User: An aspartate sits on a helix beside a patch of alanine and leucine in my target, a DUF3052 domain-containing protein from Rhodospirillales. How does my nanobody meet this site?

Target: MVCAVIDPPAGFKHGLQASTASEPELILAFASDRASLGRVAARALDLYGVGGRLWFAYPKKTGPVRSDLDRDHGWEPLTQAGLLPVTQVALDNTWSALRFRLREEVPTLTRKV

Starting nanobody: QVQLQESGGGLVQPGGSLRLSCAASGDISSFYFLGWYRQSPGKQRELVATITKGGFAYHVYSVKGRFTISRENAKNAWYLQMNSLKPEDTGVYYCHAYKGPRNQSWGQGTQVTVSS

Model: All structures and binding effects here are model predictions, so experiments could show something different. With each chain numbered sequentially, the binder's CDR2 hydrogen bonds to target Asp46 through Thr52 and the backbones of Gly54 and Phe56. In CDR1, Tyr32 and Phe33 lie along the same target helix. The binder's Leu47, Thr50, Tyr58 and Tyr98 cover a second stretch, from target Pro77 to Gly82.

User: The first round makes two binder mutations in CDR2, Gly54Asp and Phe56Leu. What happens?

Model: The variant ranks far worse than the start. Both original backbones bond to target Asp46, and the phenylalanine rests on target Leu45, but the variant has no reliable pose. An acid near Asp46 and the missing ring could each contribute.

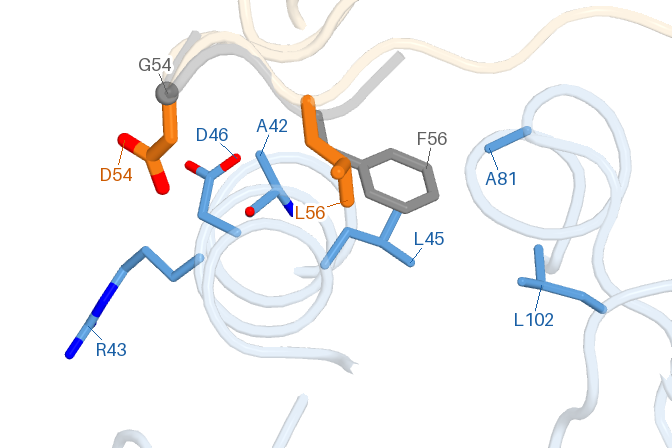
Gly54Asp and Phe56Leu laid onto the earlier pose near target Leu45 and Asp46, with old side chains gray, new ones orange and target residues blue. Throughout, dashed lines are the polar contacts of just the one model drawn; the text counts only contacts that most of the models share.

User: What about Phe56Ile with Tyr58Lys, also in CDR2?

Model: This too ranks far worse, and its placement is uncertain. The original rings cover target Leu45, Ala81, Gly82 and Leu102. Losing that mostly nonpolar contact may be costly, though neither mutation can be singled out.

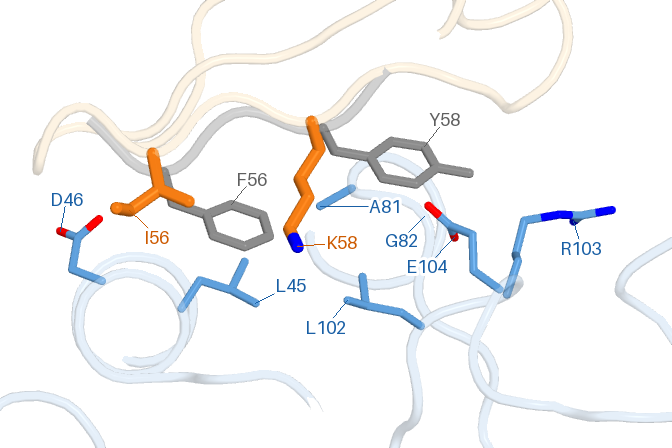
Phe56Ile and Tyr58Lys overlaid on the earlier pose, near target Leu45, Ala81 and Leu102.

User: And Tyr32Arg in CDR1 with Thr50Trp in CDR2?

Model: The pair ranks far worse. Binder Tyr32 lies against target Gly38 and Arg39, and Thr50 against target Ala81. Arginine might repel Arg39 and tryptophan might be too bulky, but there is no dependable pose to check either idea.

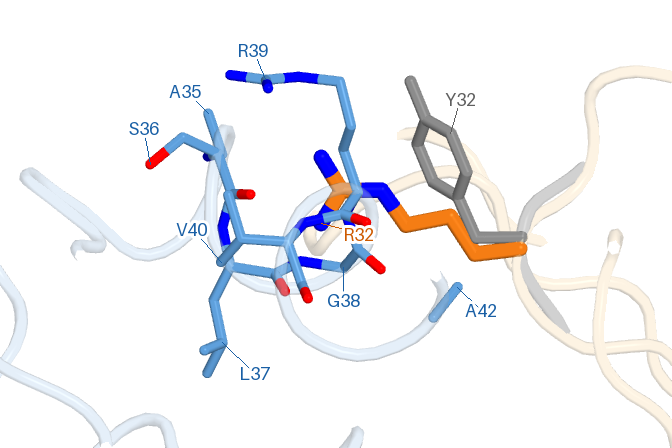
Tyr32Arg superimposed on the earlier pose beside target Gly38 and Arg39.

User: How does Gly55Thr in CDR2 do?

Model: It ranks better and becomes the best design so far. The glycine only grazes target Asp46, whereas threonine hydrogen bonds to it, involving both its own backbone and the aspartate's. Binder Tyr58 also reaches target Glu104. The new bonding apparently outweighs what is lost: Gly54's bond to target Asp46, Phe33's contact with target Pro77, and Thr52's with target Leu45.

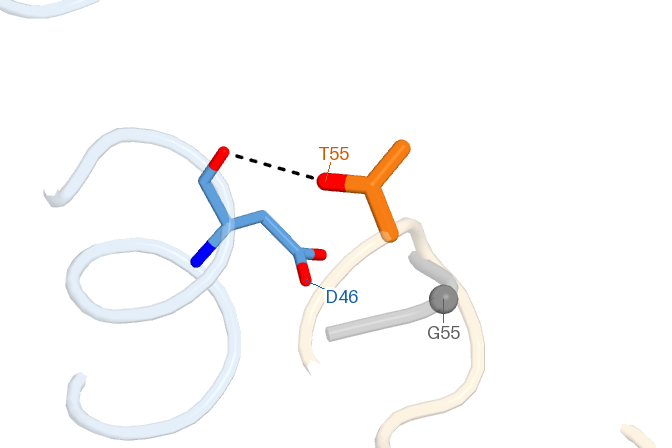
Gly55Thr beside target Asp46.

User: With Thr55 carried forward, what do Phe33Met and Phe56Trp do?

Model: They rank far worse. Binder Phe33 spans target Gly38, Ala41, Ala42, Leu45 and Ala81, while methionine reaches only Ala41 and Pro77. Tryptophan keeps Phe56's contacts with target Leu45 and Leu102 and adds Ala81, but drops the backbone bond to Asp46. Binder Thr55 also loses its bond to that residue's backbone, while Thr50 picks up target Gln80, suggesting a shifted interface.

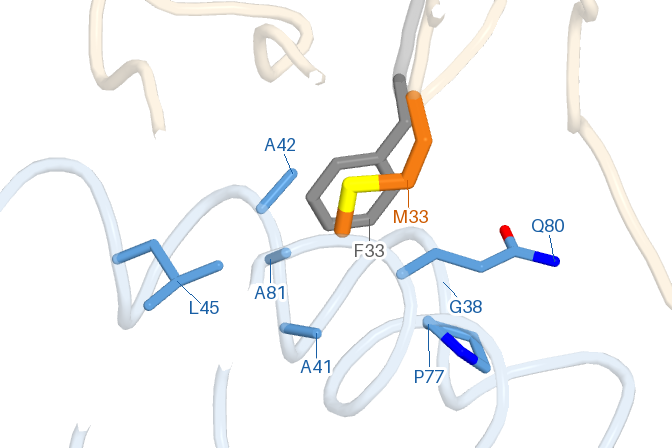
Phe33Met among target Ala41, Ala42, Leu45 and Pro77.

User: What if Phe56Leu is made alone?

Model: It ranks far worse, with no convincing pose. Leucine is still hydrophobic, so the ring's size or flat shape probably matters for resting on target Leu45 and Leu102 while the backbone bonds to Asp46.

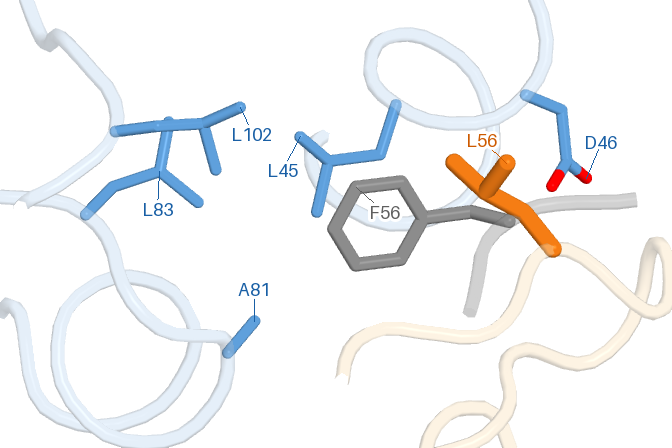
Phe56Leu laid onto the earlier pose near target Leu45, Asp46 and Leu102.

User: How about Tyr58Glu together with Tyr98Phe in CDR3?

Model: That round ranks far worse, and the binder cannot be placed with confidence. Its Tyr58 hydrogen bonds to target Glu104, and its Tyr98 touches target Pro77. A glutamate facing Glu104 could be repelled, though the effect of removing Tyr98's hydroxyl cannot be separated out.

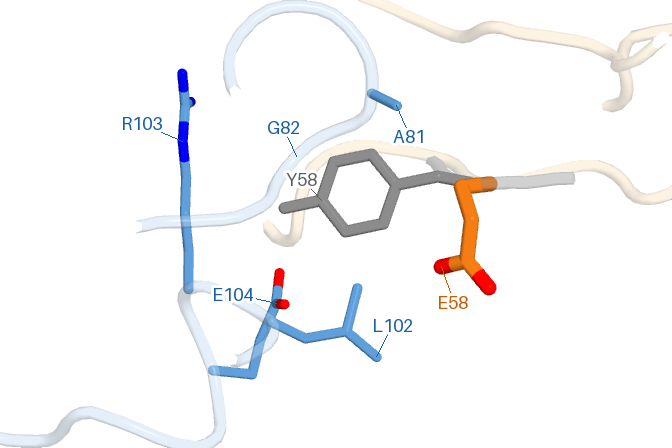
Tyr58Glu overlaid on the earlier pose near target Leu102 and Glu104.

User: And Tyr58Asn?

Model: This ranks better and is kept. Tyrosine's contacts with target Ala81, Gly82, Leu102 and Glu104 give way to a hydrogen bond from asparagine to the Ala81 backbone. The binder's framework Leu47 moves from target Gln80 to Ala81, and Phe33 leaves target Gly38. A small, neutral amide seems to suit this spot, despite covering less surface.

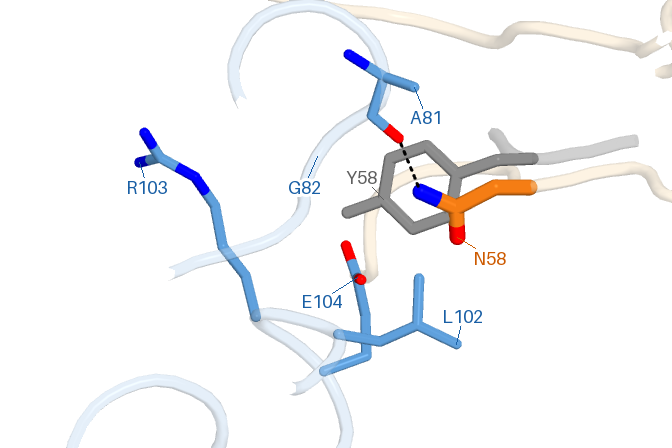
Tyr58Asn with target Ala81, Gly82, Leu102 and Glu104.

User: What comes of Thr50Ile plus Arg102Glu in the binder's CDR3?

Model: Together they rank better, and both join the best design so far. Isoleucine sits on target Ala81 as threonine does, and may be a closer match for its methyl group. Binder residue 102 has no lasting target contact in either form, and Phe56 loses target Leu102. The contacts do not clearly explain the gain or show which mutation supplies it.

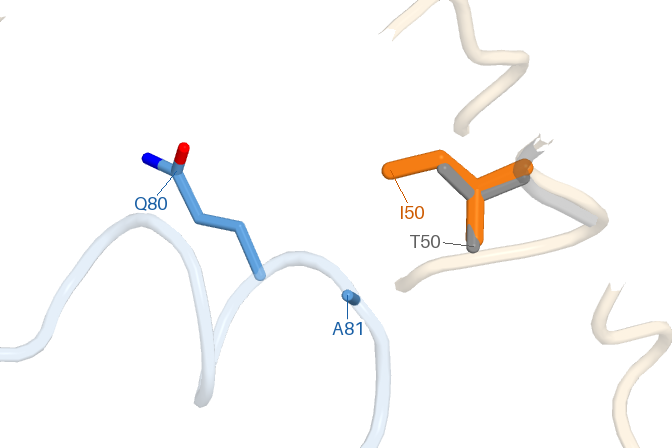
Thr50Ile next to target Gln80 and Ala81.

User: What about Phe33Thr with His96Thr in CDR3?

Model: The result ranks far worse. Binder Phe33 covers target Ala41, Ala42, Leu45 and Ala81, and His96 brushes target Gln80, but neither threonine holds a contact. Binder Gln104 gains a bond to Gln80, while framework Tyr37 loses its bond to that residue's backbone. The missing ring is a plausible cause, although this round does not isolate it.

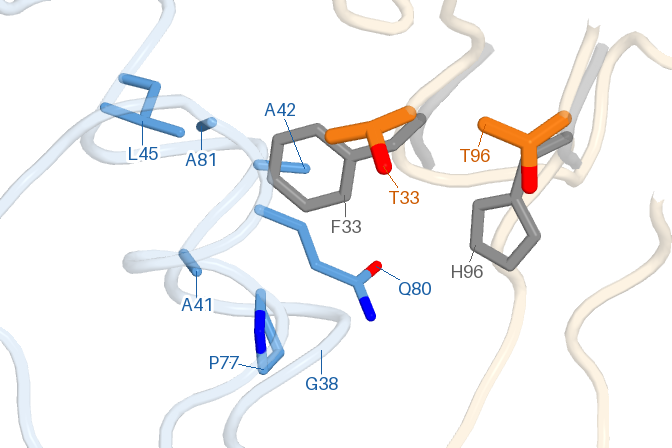
Phe33Thr and His96Thr with target Ala41, Leu45, Gln80 and Ala81.

User: How does Phe33Ile fare by itself?

Model: It ranks far worse. Isoleucine touches only target Pro77, leaving the alanine and leucine patch, and binder Thr55 loses its bond to the target Asp46 backbone. A shorter, branched side chain apparently cannot span the surface that the ring does.

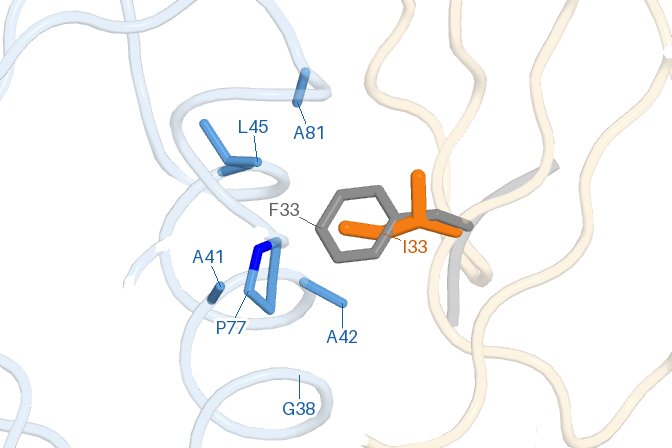
Phe33Ile near target Ala41, Ala42, Leu45 and Pro77.

User: And Tyr32Leu combined with Phe56Gln?

Model: That combination ranks far worse and yields no trustworthy pose. It removes Tyr32's ring from target Gly38, Arg39 and Ala42, and Phe56's from target Leu45. Either loss could loosen the fit along this helix.

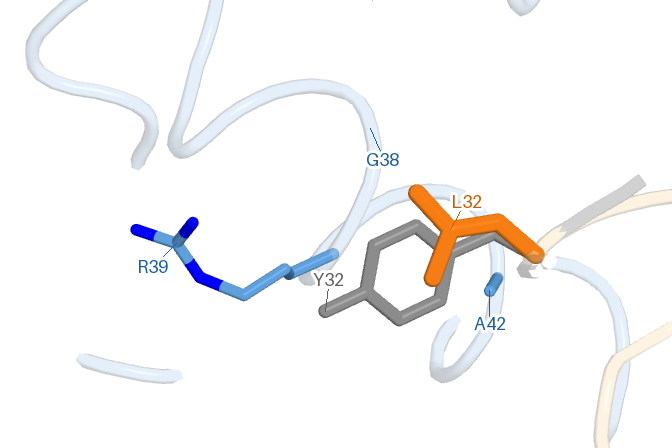
Tyr32Leu beside target Gly38, Arg39 and Ala42.

User: What happens with Phe33Tyr and, in CDR3, Pro101Arg?

Model: They rank far worse, leaving the pose unresolved. Tyrosine would bring a hydroxyl into Phe33's nonpolar patch. Arginine replaces a proline that rests on target Arg34 and Ala35, so it could put like charges together. Either might be responsible.

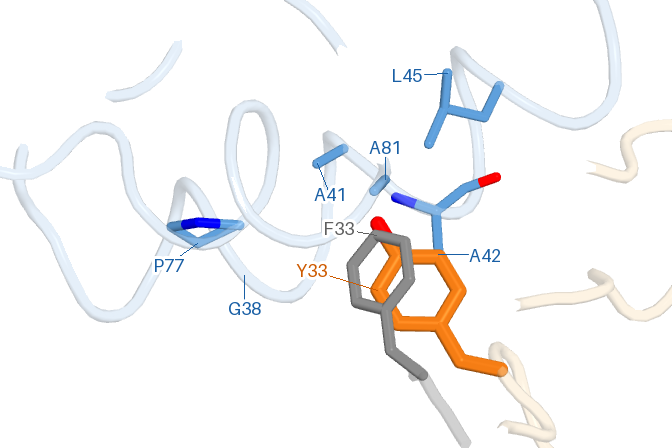
Phe33Tyr among target Ala41, Ala42, Leu45 and Ala81.

User: What does Phe56Arg do?

Model: It ranks worse. Arginine hydrogen bonds to the backbones of target Leu45 and Tyr48 and lies against Asp46, replacing the ring's packing on Leu45. However, binder residues 55 and 56 lose their bonds to target Asp46, and Asn58 loses its bond to target Ala81. The new polar contacts seem not to repay those losses.

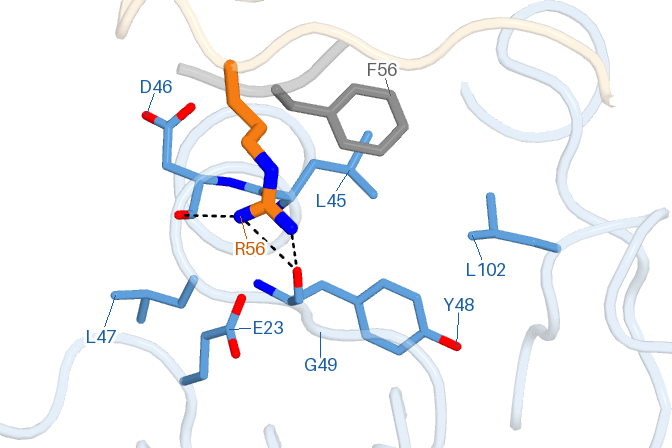
Phe56Arg with target Leu45, Asp46 and Tyr48.

User: And Asn58Asp?

Model: This mutation ranks far worse. The shape hardly changes, but the bond to the target Ala81 backbone disappears and a negative charge sits near target Glu104. Aspartate lacks the amide's hydrogen bond donor, so lost bonding and repulsion probably combine. Binder Thr55 also lets go of the target Asp46 backbone.

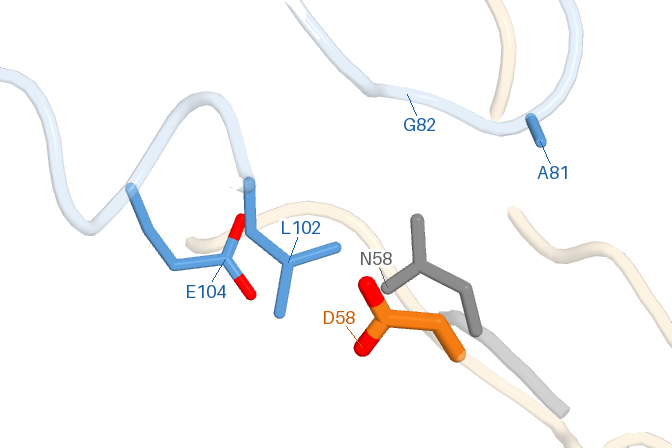
Asn58Asp near target Ala81 and Glu104.

User: How does Thr55Arg compare?

Model: It ranks about the same, so Thr55 stays. Arginine preserves the hydrogen bonding to target Asp46, while binder Tyr32 loses target Ala42. That such different side chains perform alike suggests this position works mainly through its backbone.

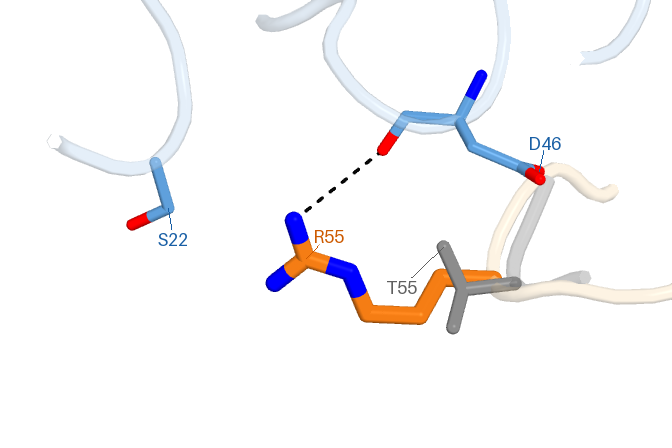
Thr55Arg with target Ser22 and Asp46.

User: What about Phe33Leu?

Model: Leucine ranks worse. Like isoleucine, it trades target Ala41, Ala42, Leu45 and Ala81 for Pro77, though at a smaller cost. Hydrophobicity alone appears insufficient here.

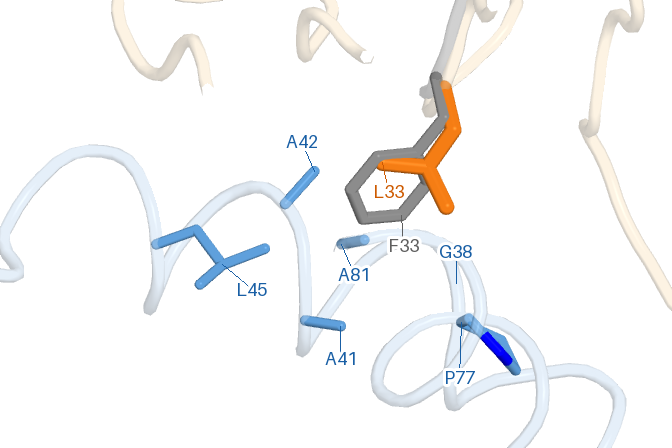
Phe33Leu beside target Ala41, Leu45, Pro77 and Ala81.

User: And Phe33Gly?

Model: Glycine ranks far worse, and no reliable pose emerges. Without a side chain, it presumably leaves the target's alanine and leucine patch uncovered, and it may also make CDR1 more flexible.

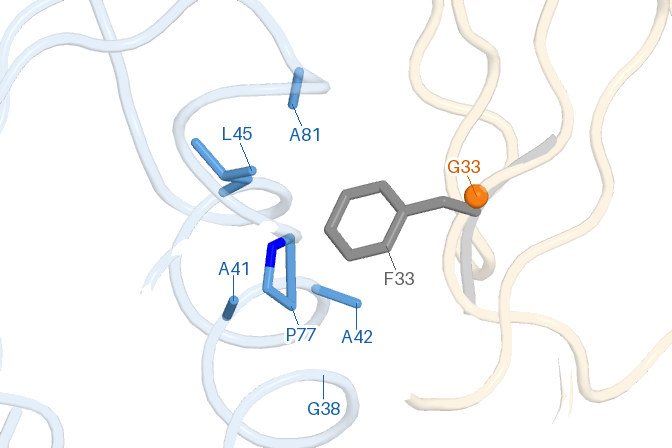
Phe33Gly laid onto the earlier pose near target Ala41, Ala42, Leu45 and Ala81.

User: Which design is best overall?

Model: The one carrying Thr50Ile, Gly55Thr, Tyr58Asn and Arg102Glu. It ranks far better than the start, and its interface is predicted with confidence.

Final nanobody: QVQLQESGGGLVQPGGSLRLSCAASGDISSFYFLGWYRQSPGKQRELVAIITKGTFANHVYSVKGRFTISRENAKNAWYLQMNSLKPEDTGVYYCHAYKGPENQSWGQGTQVTVSS

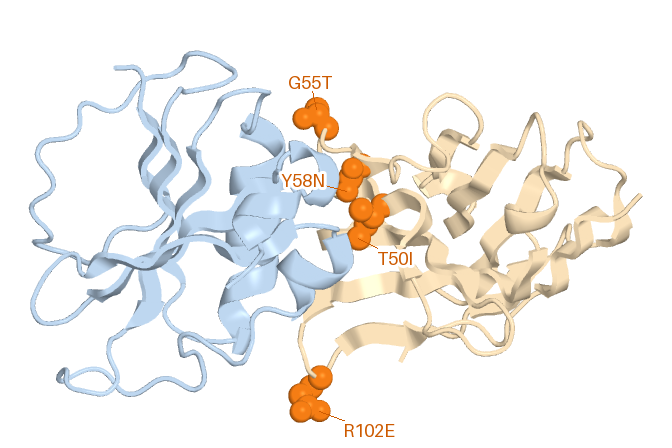
The whole final complex, with the target pale blue, the binder pale orange and side chains that differ from the start as orange spheres.

User: What does this target want from a binder?

Model: The predictions favor phenylalanine at binder position 33, across target Ala41, Ala42, Leu45 and Ala81, and another at 56, on target Leu45. Every variant replacing either ranks worse or far worse, even with another hydrophobic residue.

They also favor a CDR2 that hydrogen bonds to target Asp46 through Thr52 and the backbone at 55 and 56, with threonine or arginine serving equally at 55. Around target Ala81, they favor neutral asparagine at binder position 58 for bonding to the backbone, with nonpolar Leu47 and Ile50 alongside, although Ile50 is only tested together with Glu102.

The binder's Tyr32 on target Gly38, Arg39 and Ala42, Tyr37 at target Gln80, Tyr98 on target Pro77, and Pro101 on target Arg34 and Ala35 complete the modelled interface. None is mutated alone, so their requirements are less certain.

The predictions argue against an acid at 58 near target Glu104, against giving up either phenylalanine, and against new contacts that come at the expense of the bonding to target Asp46.